# Nanobody designs against a BrnT family toxin from Aphanothecaceae

Target sequence: MQIGYDPQKNQKNIVERGLPFDNVIFLNWEQALIRIDDRKDYGEVRYNAFAIGEDGKAYSVTFTIRGDVVWIISFRRARDKERRLYEQRS

Starting nanobody (both chains are numbered sequentially, with no antibody scheme): QVQLVESGGGLVQAGGSLRLSCAASGFTLSSGLMAWYRQAPGKEREWVAAIFLFVDETKYADSVKGRFTISRDNAKNTVYLQMNSLKPEDTAVYYCYVLSSGSYWGQGTQVTVSA

Folding the sequences together gives this model.
């Protein structure tokens, strides 16, 4: 998986959350719940993925597709509510 | 490894219909994202429709709502795009996209809608 991102957003995410955007490649994308992020008109299609990491924790990734690159917009731990919804539907 | 093969493109008159197919191998249609994008000459690639395989949910761009329908056949590991009431502005190369264990594009199929 080739990823890209804004380096300043990545640095901020490292400082504030301890989550380098590069770490999204270690998520379980094969089992990810993916939906459109339609909270507003971004001028491009944005997706949100809920996925389990190698540490067994749940994460949320907002991204778009730019050419051959998965462009990371945000990366955070999923909230407990989001994880419970994911687990309940399986 | 994932391979995606689009088919079903061609030349059609305005008001006509086409059905595109995207056959996948190396990927099981049970989870992830499968989407259709299109690119007209001189324009950026634009999103058309998606199926979110785990939740079995579909979404469409406003420009195609009510005319295009995305569906799947798990036995054939294939996603379809039924395109009805075609317009000249639908002319483009249509690409199948999959996000699962990786990010994959098909080679594209040409759709041409004549007046």
């Amino acid at each position: 998986m080739q990823i890209g991102y804004d380096p300043q957003k990545n640095q901020k995410n490292i400082v504030e959350r301890g989550l380098p955007f590069d770490n999204v490649i270690f998520l379980n994308w094969e089992q990810a719940l993916i939906r459109i992020d339609d909270r507003k008109d971004y001028g491009e299609v944005r997706y949100n993925a809920f996925a389990i990491g190698e540490d067994g924790k749940a994460y949320s990734v907002t991204f778009t597709i730019r050419g051959d690159v998965v462009w990371i917009i945000s990366f955070r731990r999923a909230r407990d509510k989001e994880r419970r919804l994911y687990e309940q539907r399986s | 490894q994932v391979q995606l093969v689009e088919s079903g493109g061609g030349l059609v008159q305005a008001g006509g219909s086409l059905r595109l197919s995207c056959a996948a191998s190396g990927f099981t249609l049970s989870s992830g994202l499968m989407a259709w994008y299109r690119q007209a000459p001189g324009k950026e690639r634009e999103w058309v429709a998606a199926i979110f395989l785990f939740v079995d949910e579909t979404k469409y761009a406003d420009s195609v709502k009510g005319r295009f329908t995305i569906s799947r056949d798990n036995a054939k590991n294939t996603v379809y795009l039924q395109m009805n009431s075609l317009k000249p502005e639908d002319t483009a190369v249509y690409y199948c996209y999959v996000l699962s264990s990786g990010s994959y594009w098909g080679q594209g199929t040409q759709v041409t809608v004549s007046a």

Nothing here is measured: all structures and effects on binding are computed predictions.

## Design 1: M to L at position 34

The L34 mutant is predicted to bind the target better than the starting nanobody. Neither methionine nor leucine at this CDR1 position keeps a steady contact with the target, so any benefit is probably indirect, perhaps through the nanobody's own packing. This design becomes the baseline, the best so far and the one on which further changes are made.

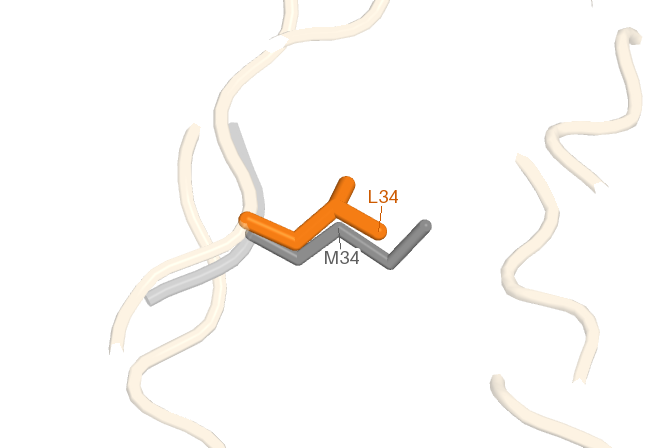
M to L at position 34 has no target residue near enough to draw; close-ups show old side chains in gray, new ones in orange and target residues in blue. Here and below, any dashes link polar atoms that lie close in one sampled model; the discussion ignores those that don't recur across predictions.

## Design 2: V to I at position 55, Y to L at position 97

Taken together, these changes appear to disfavor binding strongly, with no reliable complex predicted. In the baseline, V55 in CDR2 only grazes target L33 and R35, while Y97 in CDR3 packs against target I65. Losing the aromatic ring looks more disruptive than enlarging a marginal side chain, but this pair cannot separate the two. Neither is kept.

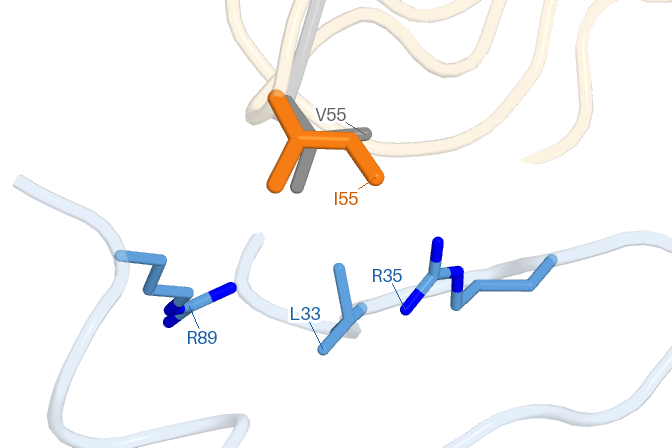
V to I at position 55, with target L33, R35 and R89.

## Design 3: L to A at position 33, F to L at position 52

For this variant, the prediction is much weaker binding and no dependable pose. Binder L33 in CDR1 and F52 in CDR2 both rest on target I34 and Y47, and F52 also covers R35 and I36. Shrinking both at once may leave this largely hydrophobic strand surface poorly covered. The baseline stands.

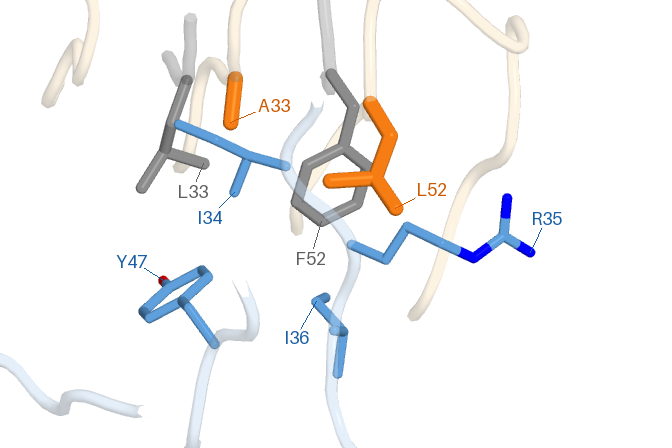
F to L at position 52 and L to A at position 33, with target I34, R35, I36 and Y47.

## Design 4: K to H at position 59, Y to V at position 97

With H59 and V97, predicted association deteriorates sharply, and the nanobody finds no convincing placement. Baseline K59 in CDR2 lays its long side chain against target I36, while Y97 meets target I65. Both replacements have less reach, and histidine is mostly uncharged, so either could be responsible. Both are dropped.

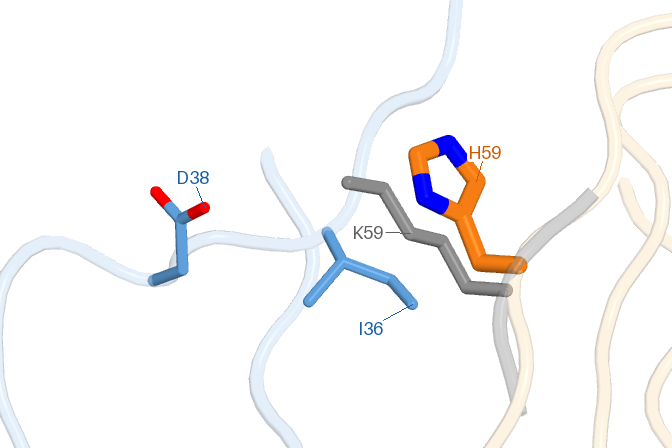
K to H at position 59, with target I36 and D38.

## Design 5: E to Q at position 57, Y to F at position 97

The Q57/F97 mutant shows diminished predicted binding. E57 in CDR2 forms a salt bridge with target R35, whereas neutral glutamine makes no lasting contact. F97 still packs on target I65, but the nearby framework contacts shift: binder Y37 reaches I65, binder R45 pairs with target D68, and W105 loses its hydrogen bond to the target G67 backbone. The lost charge pair is a plausible cost, though not an isolated one. The baseline is unchanged.

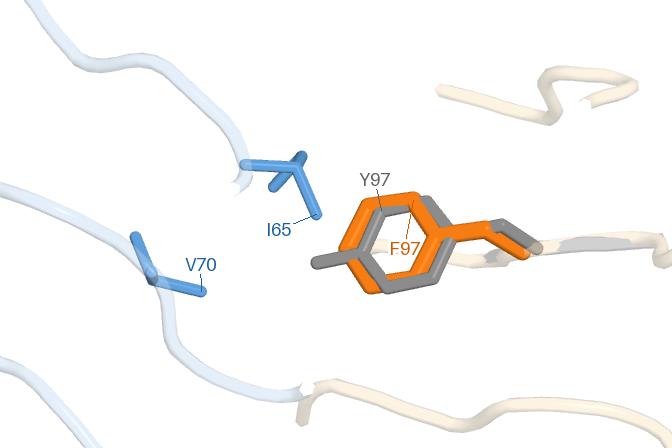
Y to F at position 97, with target I65 and V70.

## Design 6: F to W at position 52, S to G at position 100

As a pair, these changes appear very unfavorable, leaving no trustworthy predicted complex. Tryptophan may crowd the space F52 occupies over target I34, R35, I36 and Y47. S100 only brushes target W29 and E30, but glycine could loosen CDR3. Neither carries forward.

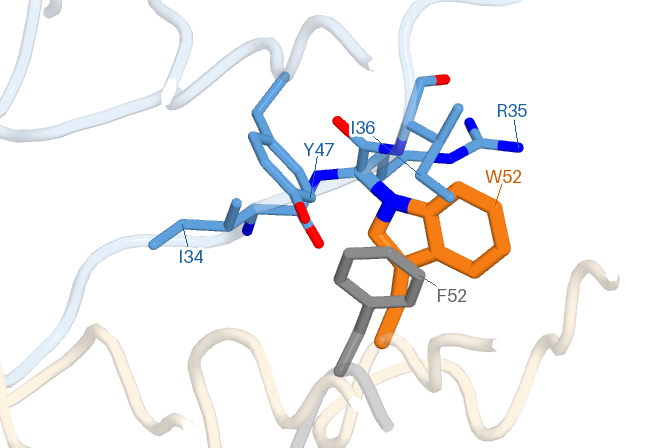
F to W at position 52, with target I34, R35, I36 and Y47.

## Design 7: S to E at position 31, Y to F at position 97

This variant is expected to bind the target worse. S31 in CDR1 hydrogen-bonds to the backbone of target E30; glutamate merely skims E30 and Q31, and brings like charges together. F97 stays on target I65, yet the framework contacts shift as in design 5, and binder E57 loses its salt bridge to R35. Since both designs contain F97, the missing hydroxyl may underlie the shared shift. The baseline stays.

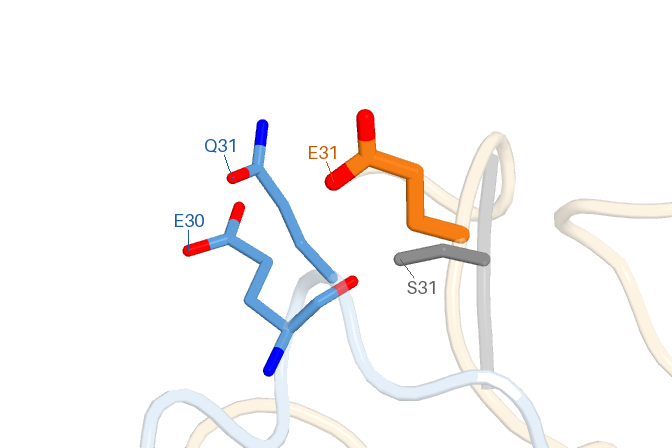
S to E at position 31, with target E30 and Q31.

## Design 8: L to T at position 33, S to G at position 103

With T33 and G103, modelled association falls steeply and no clear pose emerges. Threonine is shorter and more polar than the leucine that sits against target I34 and Y47, so it probably suits that patch poorly. S103 in CDR3 has only slight contact with target D68 and V70, although added flexibility there could also matter. The pair is discarded.

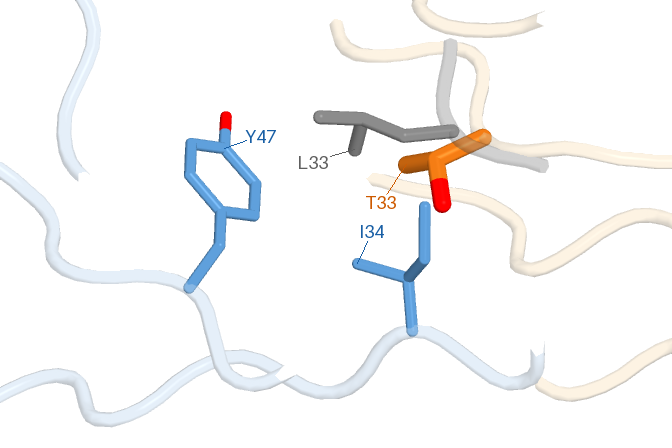
L to T at position 33, with target I34 and Y47.

## Design 9: S to Q at position 31, F to Y at position 52

The Q31/Y52 mutant has greatly diminished predicted binding, with its position on the target unresolved. Glutamine may be too long to reproduce serine's hydrogen bond to the target E30 backbone. Tyrosine adds a hydroxyl that may lack room or a partner where F52 packs along target I34 to I36. The baseline remains.

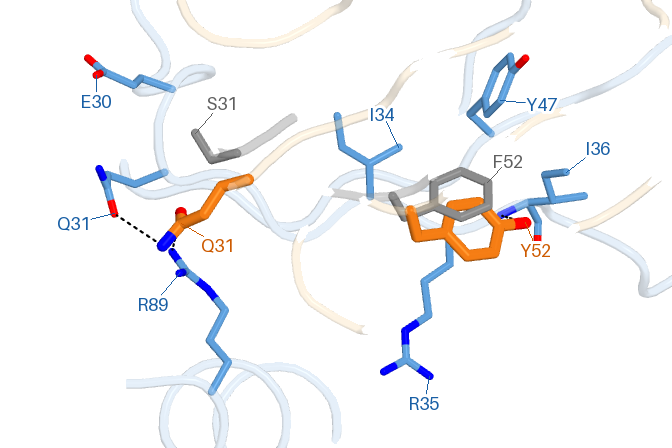
F to Y at position 52 and S to Q at position 31, with target E30, Q31, I34, R35, I36 and Y47.

## Design 10: S to K at position 31, F to W at position 52

In combination, these changes appear to disfavor binding heavily, again without a credible predicted complex. Lysine could complement the charge of target E30, but the existing S31 hydrogen bond is to that residue's backbone. W52 also features in design 6, which points toward crowding over target I34 and Y47 without proving it. Neither change is retained.

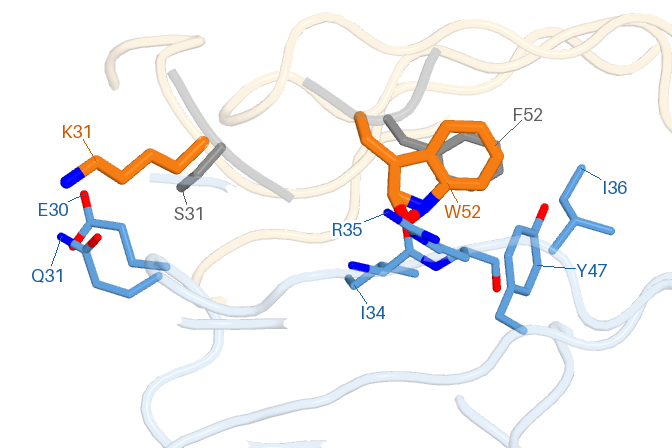
F to W at position 52 and S to K at position 31, with target E30, Q31, I34, R35, I36 and Y47.

## Design 11: Y to L at position 97

The L97 variant is predicted to bind far worse, with no settled pose. This single change is enough to account for design 2. Leucine is hydrophobic, but it apparently cannot replace tyrosine against target I65. Phenylalanine keeps that contact in designs 5 and 7, suggesting that the flat ring matters. Y97 stays.

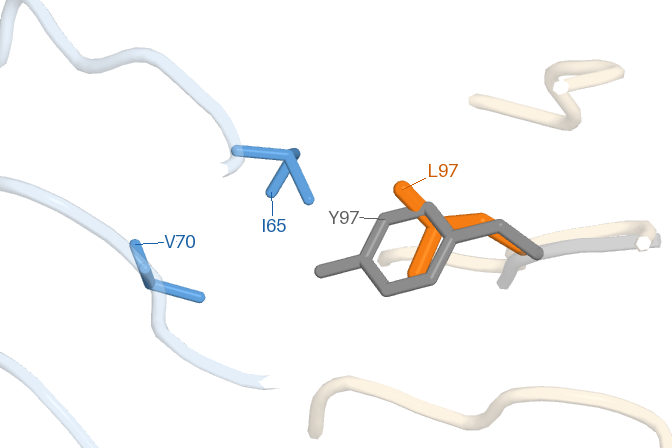
Y to L at position 97, with target I65 and V70.

## Design 12: S to T at position 100

With T100, predicted association seems to hold. Like serine, threonine touches target W29 and E30 only lightly, and it also grazes M1. The extra methyl group creates no firm interaction, consistent with the neutral result. The baseline keeps S100.

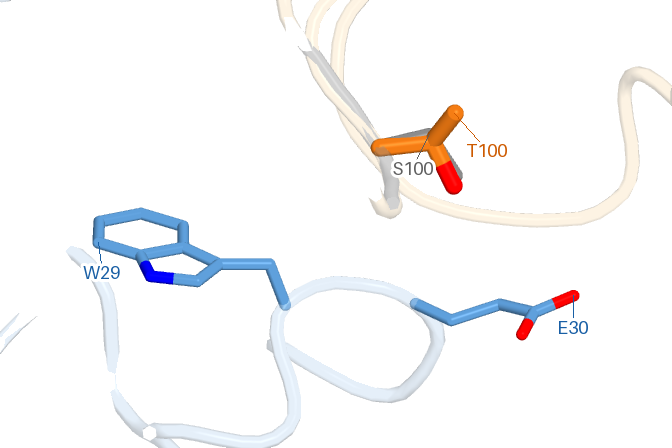
S to T at position 100, with target W29 and E30.

## Design 13: L to F at position 33, S to R at position 100

The F33/R100 mutant shows enhanced predicted binding. F33 preserves leucine's contacts with target I34 and Y47 and extends to F63. Arginine has the length and charge that serine and threonine lack, and it both packs against target E30 and forms a salt bridge with it. Binder G32 also gains a backbone-to-backbone hydrogen bond with target A32, and binder L99 picks up target M1 and V70. Either change could supply the gain, and both enter the new baseline.

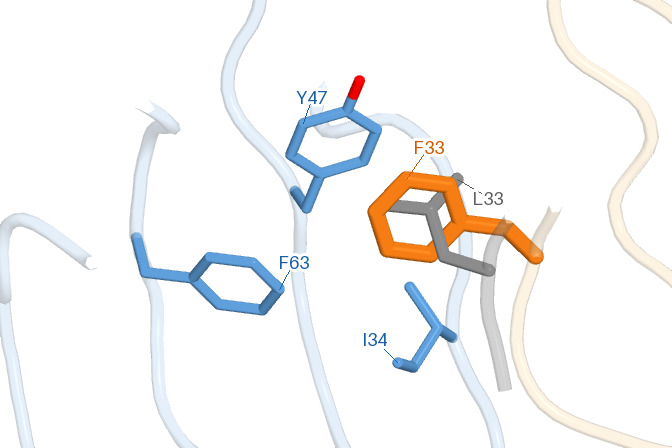
L to F at position 33, with target I34, Y47 and F63.

## Design 14: F to L at position 33, F to A at position 52

Taken together, these changes appear to favor binding in the prediction. The restored L33 gives up target F63 but keeps I34 and Y47. A52 retains only R35 from the broad patch that phenylalanine covers.

Elsewhere, binder A50 now packs on target Y47, Y37 on target I65, and R45 forms a salt bridge with target D68. The hydrogen bonds from binder S31, G32 and Y37 to target E30, A32 and Y47, respectively, disappear. Removing the bulky ring may let the nanobody settle differently, although the contacts alone do not explain why this is preferred. The design becomes the baseline, carrying L34, A52 and R100.

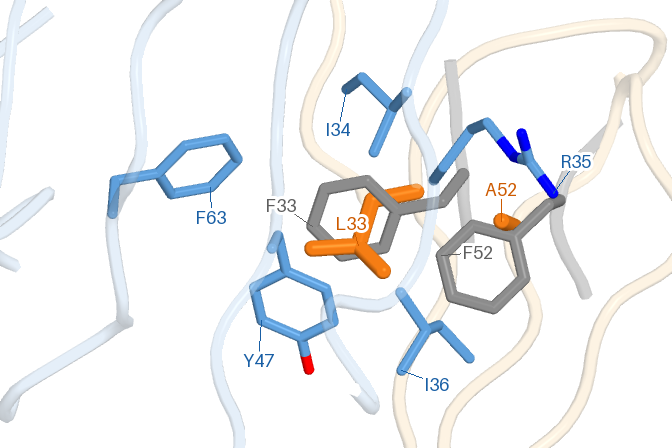
F to A at position 52 and F to L at position 33, with target I34, R35, I36, Y47 and F63.

## Design 15: L to W at position 33, Y to F at position 97

For this variant, expected binding is far poorer and the pose is uncertain. The space beside target I34 and Y47 accepts leucine or phenylalanine in earlier designs, but tryptophan may be too large. F97, which removes the hydroxyl from the ring on target I65, could add to the loss. Both changes are set aside.

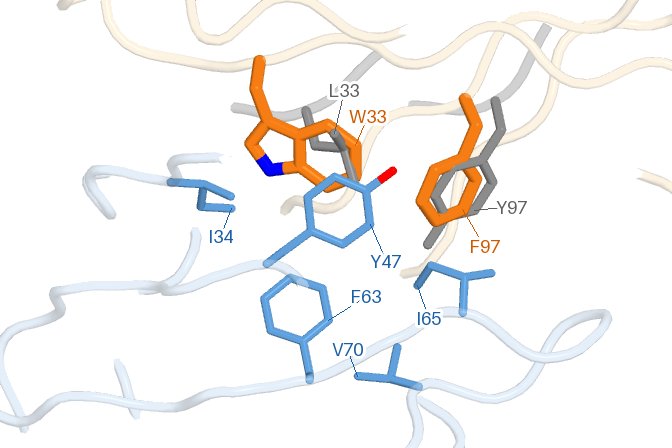
L to W at position 33 and Y to F at position 97, with target I34, Y47, F63, I65 and V70.

## Design 16: V to A at position 55, L to V at position 99

With A55 and V99, predicted association weakens greatly. V55 packs on target R35 in this baseline, and alanine loses that contact. L99 in CDR3 lies against target F63 and V70; the shorter valine keeps F63 but trades V70 for W29. Binder E57 also loses a hydrogen bond to the target I36 backbone, and K59 its salt bridge with target D38. The smaller side chains may therefore unsettle neighboring polar contacts too. The baseline is retained.

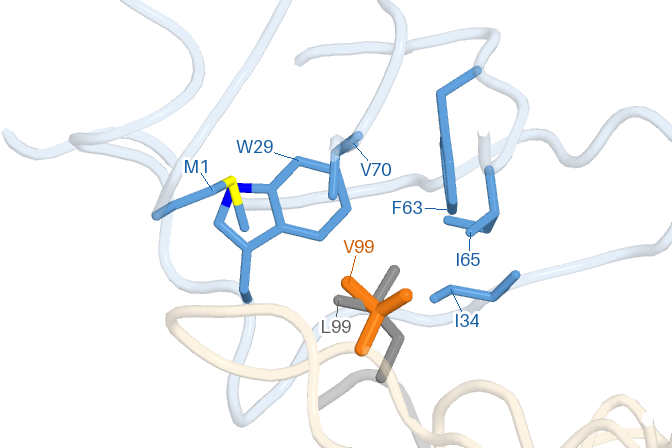
L to V at position 99, with target W29, F63, V70 and nearby residues.

## Design 17: L to W at position 33, K to N at position 59

The W33/N59 mutant has sharply diminished predicted binding and no reliable placement. As in design 15, tryptophan may overfill the site at target I34 and Y47. Asparagine also lacks the length and charge with which K59 packs on target I36 and pairs with D38. Neither change is adopted.

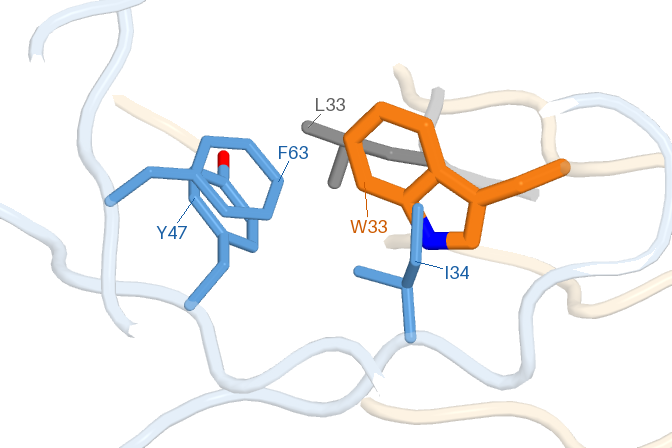
L to W at position 33, with target I34, Y47 and F63.

## Design 18: A to F at position 52, F to L at position 54

Together, these changes appear to disfavor binding in the model. F52 again covers target I34, R35, I36 and Y47, while L54 in CDR2 keeps target R89 but loses phenylalanine's contact with target L33. Hydrogen bonds form from binder S31, W47 and W105 to target E30, Y47 and G67, respectively, but the A50, Y37 and R45 contacts gained in design 14 vanish. That reversal fits the idea that position 52 influences how the nanobody sits, though L54 may share the cost. The baseline stands.

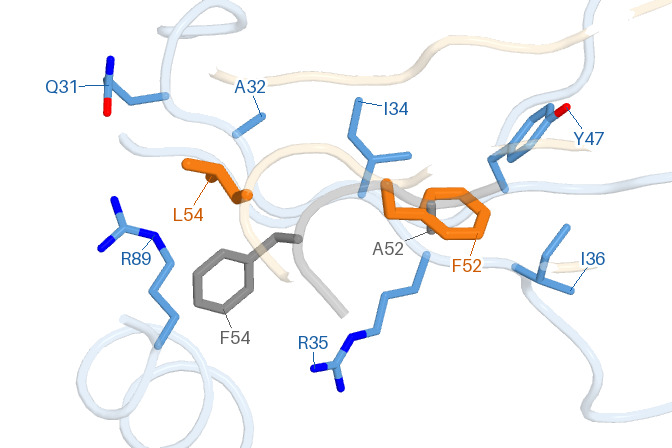
A to F at position 52 and F to L at position 54, with target I34, R35, I36, Y47, R89 and nearby residues.

## The resulting nanobody

Design 14 is the best overall, with a confidently modelled interface and much better predicted binding than the start. Its net changes are M to L at position 34, F to A at position 52 and S to R at position 100.

Final sequence: QVQLVESGGGLVQAGGSLRLSCAASGFTLSSGLLAWYRQAPGKEREWVAAIALFVDETKYADSVKGRFTISRDNAKNTVYLQMNSLKPEDTAVYYCYVLRSGSYWGQGTQVTVSA

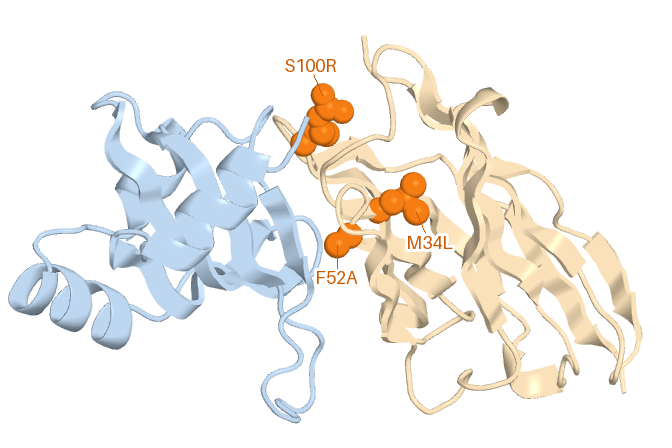
The final complex, with the target in pale blue, the binder in pale orange and side chains that differ from the start as orange spheres.

## What this target wants from a binder

The predictions favor well-fitted hydrophobic side chains on the target's strands: binder L33 against I34 and Y47, L99 against F63 and V70, and tyrosine at 97 against I65. In CDR2, they favor small A52 and V55 beside target R35, with F54 against target L33 and R89. Framework Y37 and W47 add packing on target I65 and V45, and leucine is preferred to methionine at binder position 34 despite making no steady contact.

Around this packing, the favored design matches charges: binder E57 with target R35, K59 with D38, R100 with E30, and R45 with D68. Binder S101 and W105 add hydrogen bonds to target E30 and D68.

The clearest change to avoid is leucine at 97. Other warnings come from paired changes and are less certain: alanine, threonine or tryptophan at 33; tryptophan or tyrosine at 52; long side chains at 31; phenylalanine or valine at 97; shrinking 54, 55 or 99; and removing the charge at 57 or 59. Overall, the predictions favor side chains that let the whole interface fit over those that simply touch more of the target.